The site's most distinctive residue is a lysine on a target helix, with acidic side chains close by on the same face, so a binder meets both charges in a small area. The target is a hemerythrin-like domain-containing protein from unclassified Betaproteobacteria, and the binder is a nanobody. Every structure and every binding outcome here is computed by structure prediction; none is measured.

Target sequence: MPKTKPTTPSAIELLKQDHDYLKQAYRRFEKMDRQDRPALRALVGDVCRVLETHVKLEEELFYPAVRKVLGDEDLMHEAEIAHDFAKILVGRLKRMKVTDSAYVATFTVLCEYVMQHIKDEESEIFDKAKRRKLDLQALGRKLIARKIDLEEAK

Starting nanobody, the first current lead: EVQLVESGGGLVQPGGSLRLSCAASGFTVSYWNMAWFRQAPGKEREFVAESRLSGKIDYGASVVGRFTMSRDDSKNTVYLQMNSLRAEDTAVYYCAARNFGLSRGGANYWGQGTLVTVSS

Residues are numbered sequentially along each chain, not by an antibody scheme. The lysine is Lys147 of the target, near Glu151 and Glu152. In the starting model, the nanobody's Tyr31 and Leu53 both contact it, while the third CDR loop reaches across to a neighboring helix around Arg49, Val50 and Thr53.

## Mutant 1: position 53

This mutant carries aspartate in place of Leu53, in the second CDR loop. The mutation is predicted to weaken binding greatly, and the starting nanobody stays the current lead. Leu53 rests against the target's Lys147; with aspartate, the model finds no placement it can trust. Aspartate could in principle attract that lysine, so the old contact alone does not explain the loss.

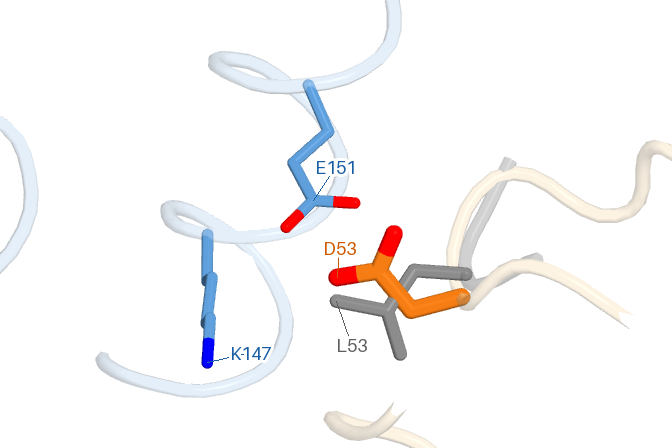
Aspartate (orange) in place of the binder's Leu53 (gray), laid onto the earlier pose, with target residues Lys147 and Glu151 in blue. The close-ups each come from a single predicted structure, whose polar contacts are dashed; the text counts only contacts that most of the models share.

## Mutant 2: position 99

Here arginine takes the place of Asn99, in the third CDR loop. Predicted affinity is far lower, and the current lead is unchanged. Asn99 sits against the target's Val50, and the mutant yields no dependable pose. A likely reason is that arginine is too large and too charged for a spot beside a small, apolar valine.

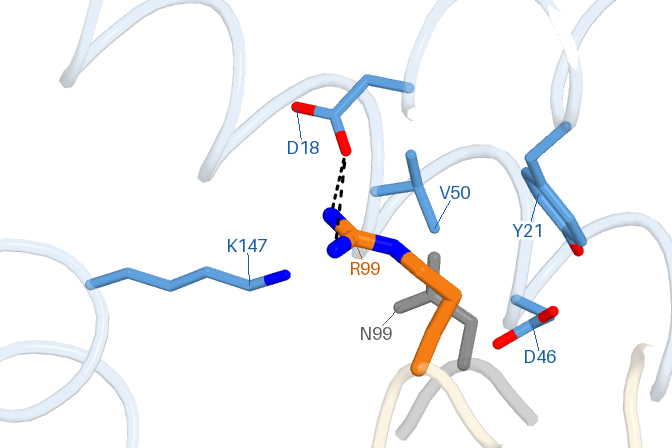
Arginine in place of the binder's Asn99, near target residues Asp18, Tyr21, Asp46, Val50 and Lys147.

## Mutant 3: position 31

The mutation is lysine in place of Tyr31, in the first CDR loop. It is expected to hurt binding badly, so the current lead stands. Tyr31 contacts the target's Leu14, Asp18 and Lys147, with hydrogen bonds to Asp18 and, through its own backbone, to Lys147. None of this can be confirmed in the mutant, whose pose is unreliable. Lysine lacks tyrosine's pairing of aromatic ring and hydroxyl, which probably matters here.

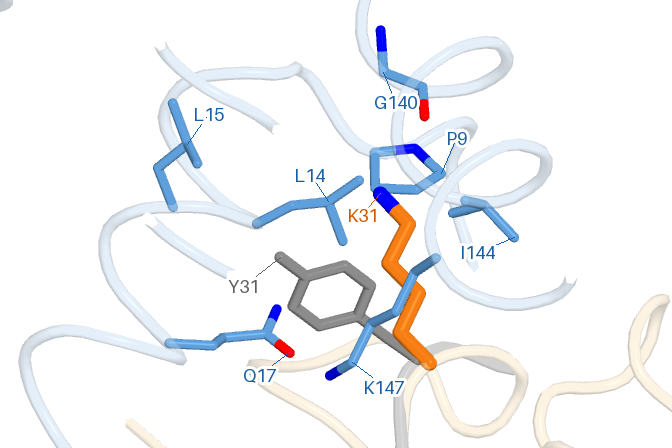
Lysine in place of the binder's Tyr31, laid onto the earlier pose, near target residues Leu14, Gln17, Ile144 and Lys147.

## Mutant 4: positions 32, 98 and 100

This mutant combines tyrosine in place of Trp32, lysine in place of Arg98 and methionine in place of Phe100. It is superior to the starting nanobody by the score and becomes the current lead. Tyr32 keeps only a loose touch on the target's Gln17, where Trp32 had a hydrogen bond and also met Tyr21. Lys98 gains a salt bridge with Asp46, despite lying near the like-charged Arg49. Met100 still meets Thr53 and Glu151 and adds Arg49 and Leu150. Elsewhere, the binder's Ser54 and Asn99 gain hydrogen bonds, while Tyr109 loses its contact with Gln24. The new salt bridge may contribute, but the mutations are not separated.

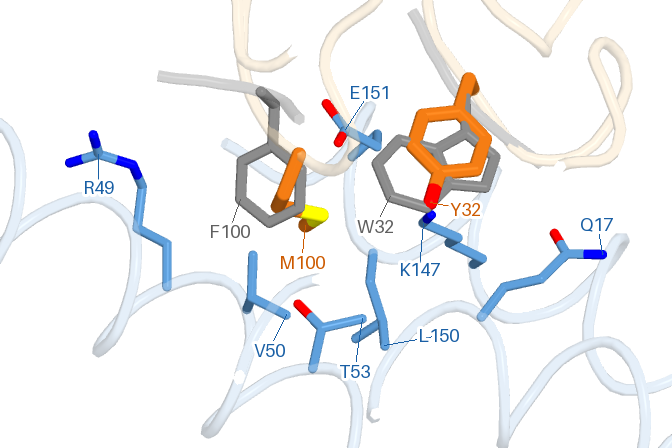
Tyrosine in place of Trp32 and methionine in place of Phe100, near target residues Gln17, Arg49, Val50, Thr53, Lys147, Leu150 and Glu151.

## Mutant 5: positions 54, 98 and 109

Threonine replaces Ser54, arginine replaces Lys98 and phenylalanine replaces Tyr109. Together they are predicted to weaken binding by a wide margin, and mutant 4 remains the current lead. The pose shifts. Thr54 still lies against the target's Glu152 but loses the hydrogen bond, Arg98 loses the salt bridge with Asp46, and Asn99 loses its hydrogen bonds to Asp18 and Lys147. Phe109 contacts Tyr21 and Gln24. Arginine carries the same charge as lysine, so charge alone does not explain the broken salt bridge; the shifted pose may.

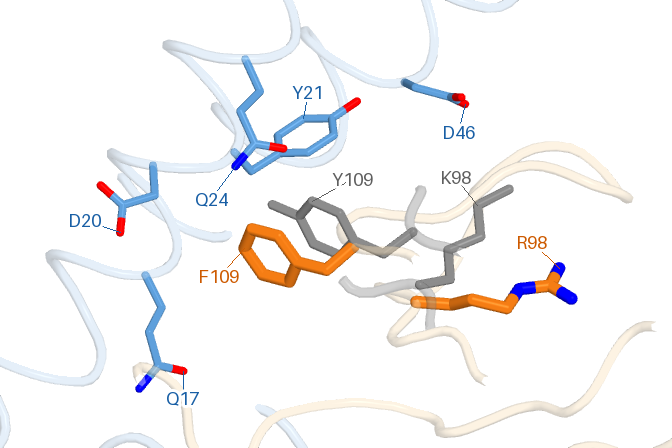
Phenylalanine in place of Tyr109 and arginine in place of Lys98, near target residues Gln17, Asp20, Tyr21, Gln24 and Asp46.

## Mutant 6: positions 53 and 102

Arginine now stands in place of Leu53, and glutamate in place of Leu102 in the third CDR loop. The pair is predicted to strengthen binding, and this mutant is the new current lead. Arg53 keeps Leu53's contacts with the target's Lys147 and Ile148 and adds a salt bridge with Glu151, which plausibly outweighs its closeness to the like-charged lysine. Position 102 has no steady target contact before or after, so any share it has in the gain is unexplained.

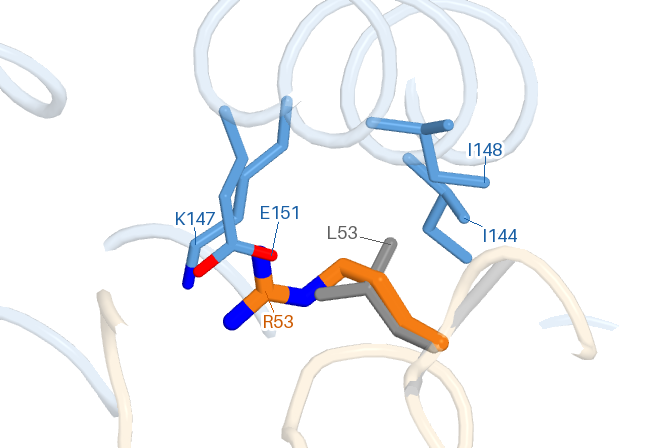
Arginine in place of the binder's Leu53, near target residues Ile144, Lys147, Ile148 and Glu151.

## Mutant 7: positions 101 and 109

The mutations are glutamate in place of Gly101 and, again, phenylalanine in place of Tyr109. The mutant is far inferior by the score, and mutant 6 is kept. Gly101 offers a backbone hydrogen bond to the target's Glu151, and Tyr109 rests on Gln24; neither contact can be traced in the mutant, which has no trustworthy pose. Glutamate puts a bulky negative side chain near Glu151, a probable source of repulsion, though the two mutations are not separated.

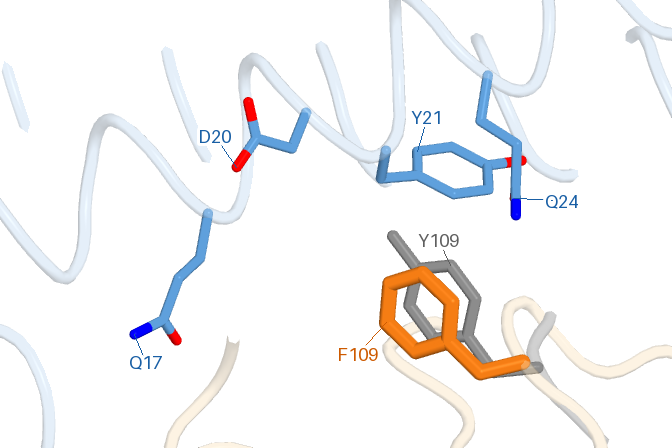
Phenylalanine in place of the binder's Tyr109, laid onto the earlier pose, near target residues Gln17, Asp20, Tyr21 and Gln24.

## Mutant 8: positions 31, 53 and 99

This mutant has leucine in place of Tyr31, tryptophan in place of Arg53 and phenylalanine in place of Asn99. Binding is expected to suffer severely, leaving the current lead as it was. All three original residues make polar contacts: Tyr31 with the target's Asp18, Arg53 with Glu151, and Asn99 with Asp18 and Lys147. No credible pose replaces them. The new side chains are uncharged and largely hydrophobic, so they probably cannot restore that polar network.

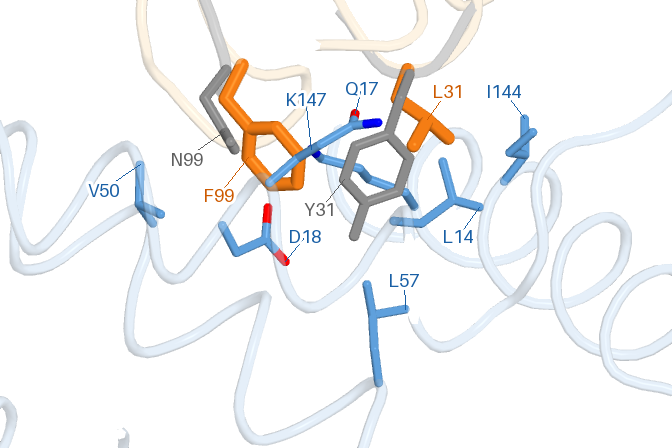
Leucine in place of Tyr31 and phenylalanine in place of Asn99, laid onto the earlier pose, near target residues Leu14, Asp18, Val50 and Lys147.

## Mutant 9: position 27

Leucine takes the place of Phe27, at the start of the first CDR loop. Predicted affinity is higher, and this single mutation gives a new current lead. Phe27 lies against the target's Gln17, whereas Leu27 only grazes it. The gain therefore comes with less direct contact, and the contacts do not explain it.

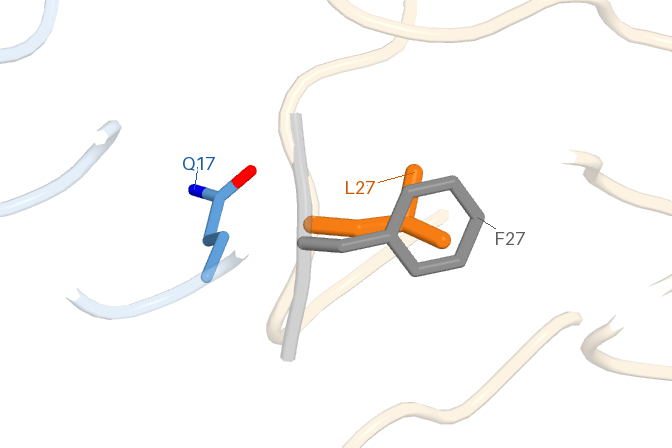
Leucine in place of the binder's Phe27, near target residue Gln17.

## Mutant 10: positions 27, 31 and 53

Tyrosine replaces Leu27, asparagine replaces Tyr31 and glutamine replaces Arg53. The combination is predicted to weaken binding drastically, and mutant 9 stays the current lead. Leu27 has little contact to lose, but Tyr31 touches the target's Leu14, Asp18, Ile144 and Lys147, and Arg53 pairs with Glu151. The model gives no firm pose for the mutant. Glutamine is neutral and cannot form that salt bridge, one plausible part of the loss.

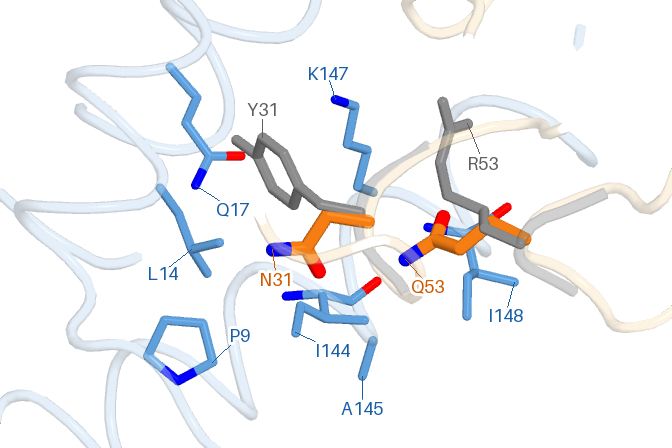
Asparagine in place of Tyr31 and glutamine in place of Arg53, laid onto the earlier pose, near target residues Leu14, Ile144, Lys147 and Ile148.

## Mutant 11: positions 28, 31 and 52

Serine stands in place of Thr28, proline in place of Tyr31 and glutamate in place of Arg52. By the score this mutant is much inferior, and the current lead holds. Thr28 contacts the target's Pro9 and Leu14 and hydrogen-bonds to Gln17, while Arg52 forms a salt bridge with Glu151. The mutant's placement is too uncertain to read. Glutamate at position 52 would set like charges against each other, a likely handicap, but the three effects cannot be told apart.

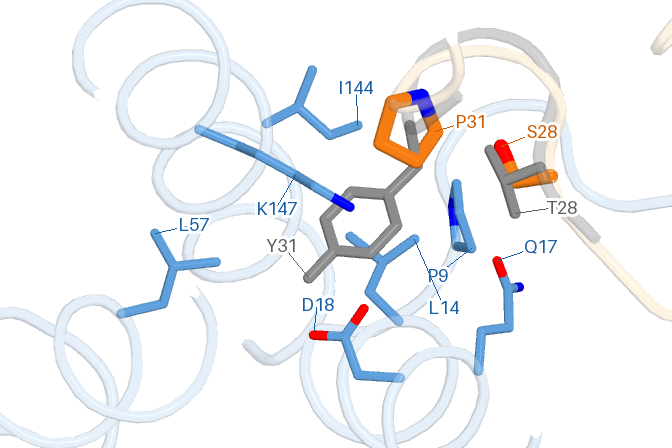
Proline in place of Tyr31 and serine in place of Thr28, laid onto the earlier pose, near target residues Pro9, Leu14, Gln17, Asp18 and Lys147.

## Mutant 12: positions 31, 99 and 101

The mutations are histidine in place of Tyr31, glutamine in place of Asn99 and valine in place of Gly101. They are expected to hurt binding heavily, so mutant 9 is still the current lead. Asn99 hydrogen-bonds to the target's Asp18 and Lys147 and sits on Val50, and the backbone of Gly101 bonds to Glu151. No pose emerges with confidence. Glutamine and valine are both larger than the residues they replace, and the added bulk may disturb this part of the loop.

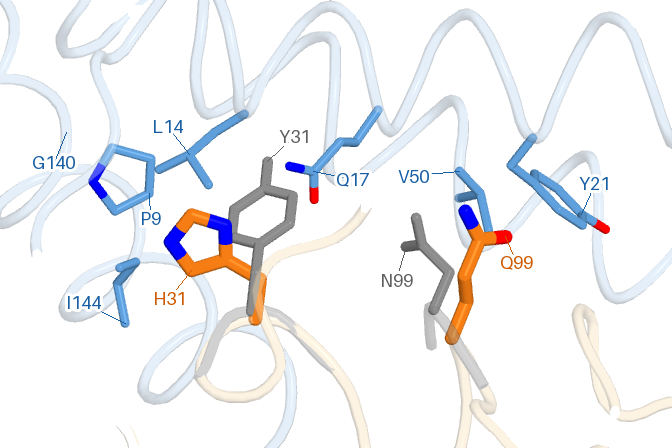
Histidine in place of Tyr31 and glutamine in place of Asn99, laid onto the earlier pose, near target residues Leu14, Gln17, Tyr21, Val50 and Ile144.

## Mutant 13: positions 53, 54 and 108

Tryptophan replaces Arg53, glycine replaces Ser54 and phenylalanine replaces Asn108. Predicted affinity drops steeply, and the current lead is retained. The binder adopts a different pose: Trp53 moves to the target's Pro6, Thr7, Thr8 and Ile144 and hydrogen-bonds to the backbone of Thr7, while Phe108 still meets Tyr21. The salt bridge from Arg53 to Glu151 and the hydrogen bond from Ser54 to Glu152 are gone. Neither tryptophan nor glycine can supply a positive charge for these acids, which probably counts against the mutant.

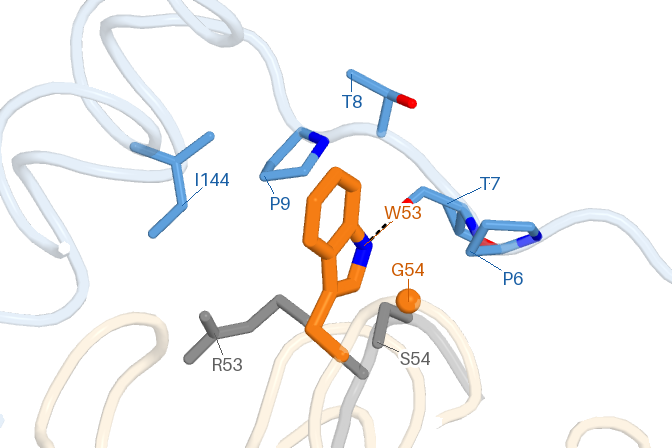
Tryptophan in place of Arg53 and glycine in place of Ser54, with the old binder laid onto the new pose, near target residues Pro6, Thr7, Thr8, Pro9 and Ile144.

## Mutant 14: positions 27 and 100

Here threonine takes the place of Leu27 and leucine the place of Met100. The pair is predicted to weaken binding strongly, with no change of lead. Met100 touches the target's Arg49, Val50, Thr53, Lys147 and Glu151, whereas Leu27 has only a faint contact with Gln17. The mutant has no settled pose. Leucine is hydrophobic too, so loss of greasy character does not explain the result; its shorter reach might, if position 100 is responsible.

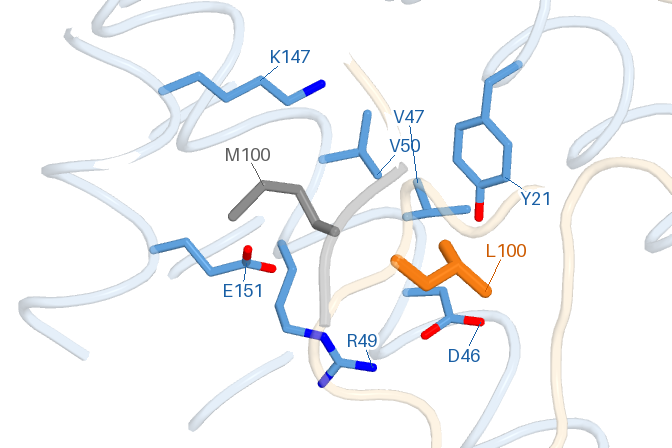
Leucine in place of the binder's Met100, laid onto the earlier pose, near target residues Arg49, Val50, Lys147 and Glu151.

## Mutant 15: position 32

The mutation is arginine in place of Tyr32. Alone, it is predicted to weaken binding greatly, and mutant 9 remains the current lead. Tyr32 only brushes the target's Gln17, and the arginine version gives no reliable pose. So slight a contact does not account for so large an effect.

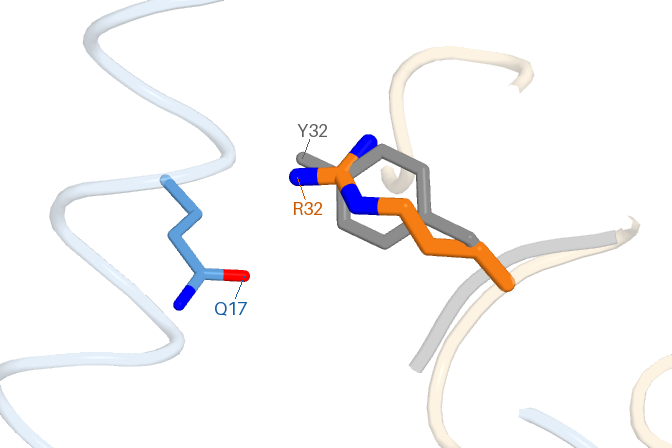
Arginine in place of the binder's Tyr32, laid onto the earlier pose, near target residue Gln17.

## The overall best

Mutant 9 is the best by prediction, with a large computed gain over the starting nanobody. It carries Leu27, Tyr32, Arg53, Lys98, Met100 and Glu102.

Final sequence: EVQLVESGGGLVQPGGSLRLSCAASGLTVSYYNMAWFRQAPGKEREFVAESRRSGKIDYGASVVGRFTMSRDDSKNTVYLQMNSLRAEDTAVYYCAAKNMGESRGGANYWGQGTLVTVSS

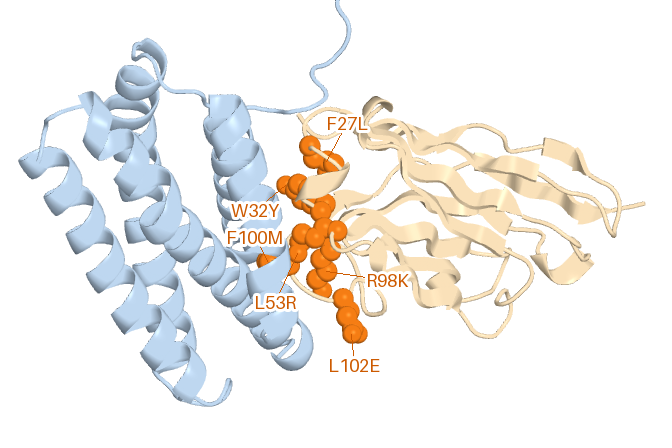
The whole final complex, target in pale blue and binder in pale orange, with side chains that differ from the start as orange spheres.

## What this target wants from a binder

The predictions favor a binder that answers the mixed charges around Lys147. At position 31 they favor tyrosine, whose ring and hydroxyl serve Leu14, Asp18 and Lys147 together; every replacement scores far worse, though only lysine is tested alone. At position 53 they favor arginine, which spans Lys147 and Ile148 and reaches Glu151. Aspartate fails there alone, and tryptophan and glutamine fail in combinations. Arg52 and Ser54 also serve the acidic residues, and mutants that alter them do poorly, always alongside other mutations.

In the third CDR loop, the predictions favor a small polar asparagine at position 99, beside Val50, and a long, flexible methionine at 100. Lysine at 98 can pair with Asp46, and glycine at 101 suits the approach to Glu151. Of these, only the harm from arginine at 99 is isolated.

Positions 27 and 32 warn against judging by contact alone: leucine at 27 helps while touching less, and arginine at 32 hurts where little is touched. What to avoid, by these predictions, is negative charge at 52, 53 or 101, bulk at 99, and any trade of Tyr31, with the caution that the evidence at 52 and 101 comes only from combined mutations.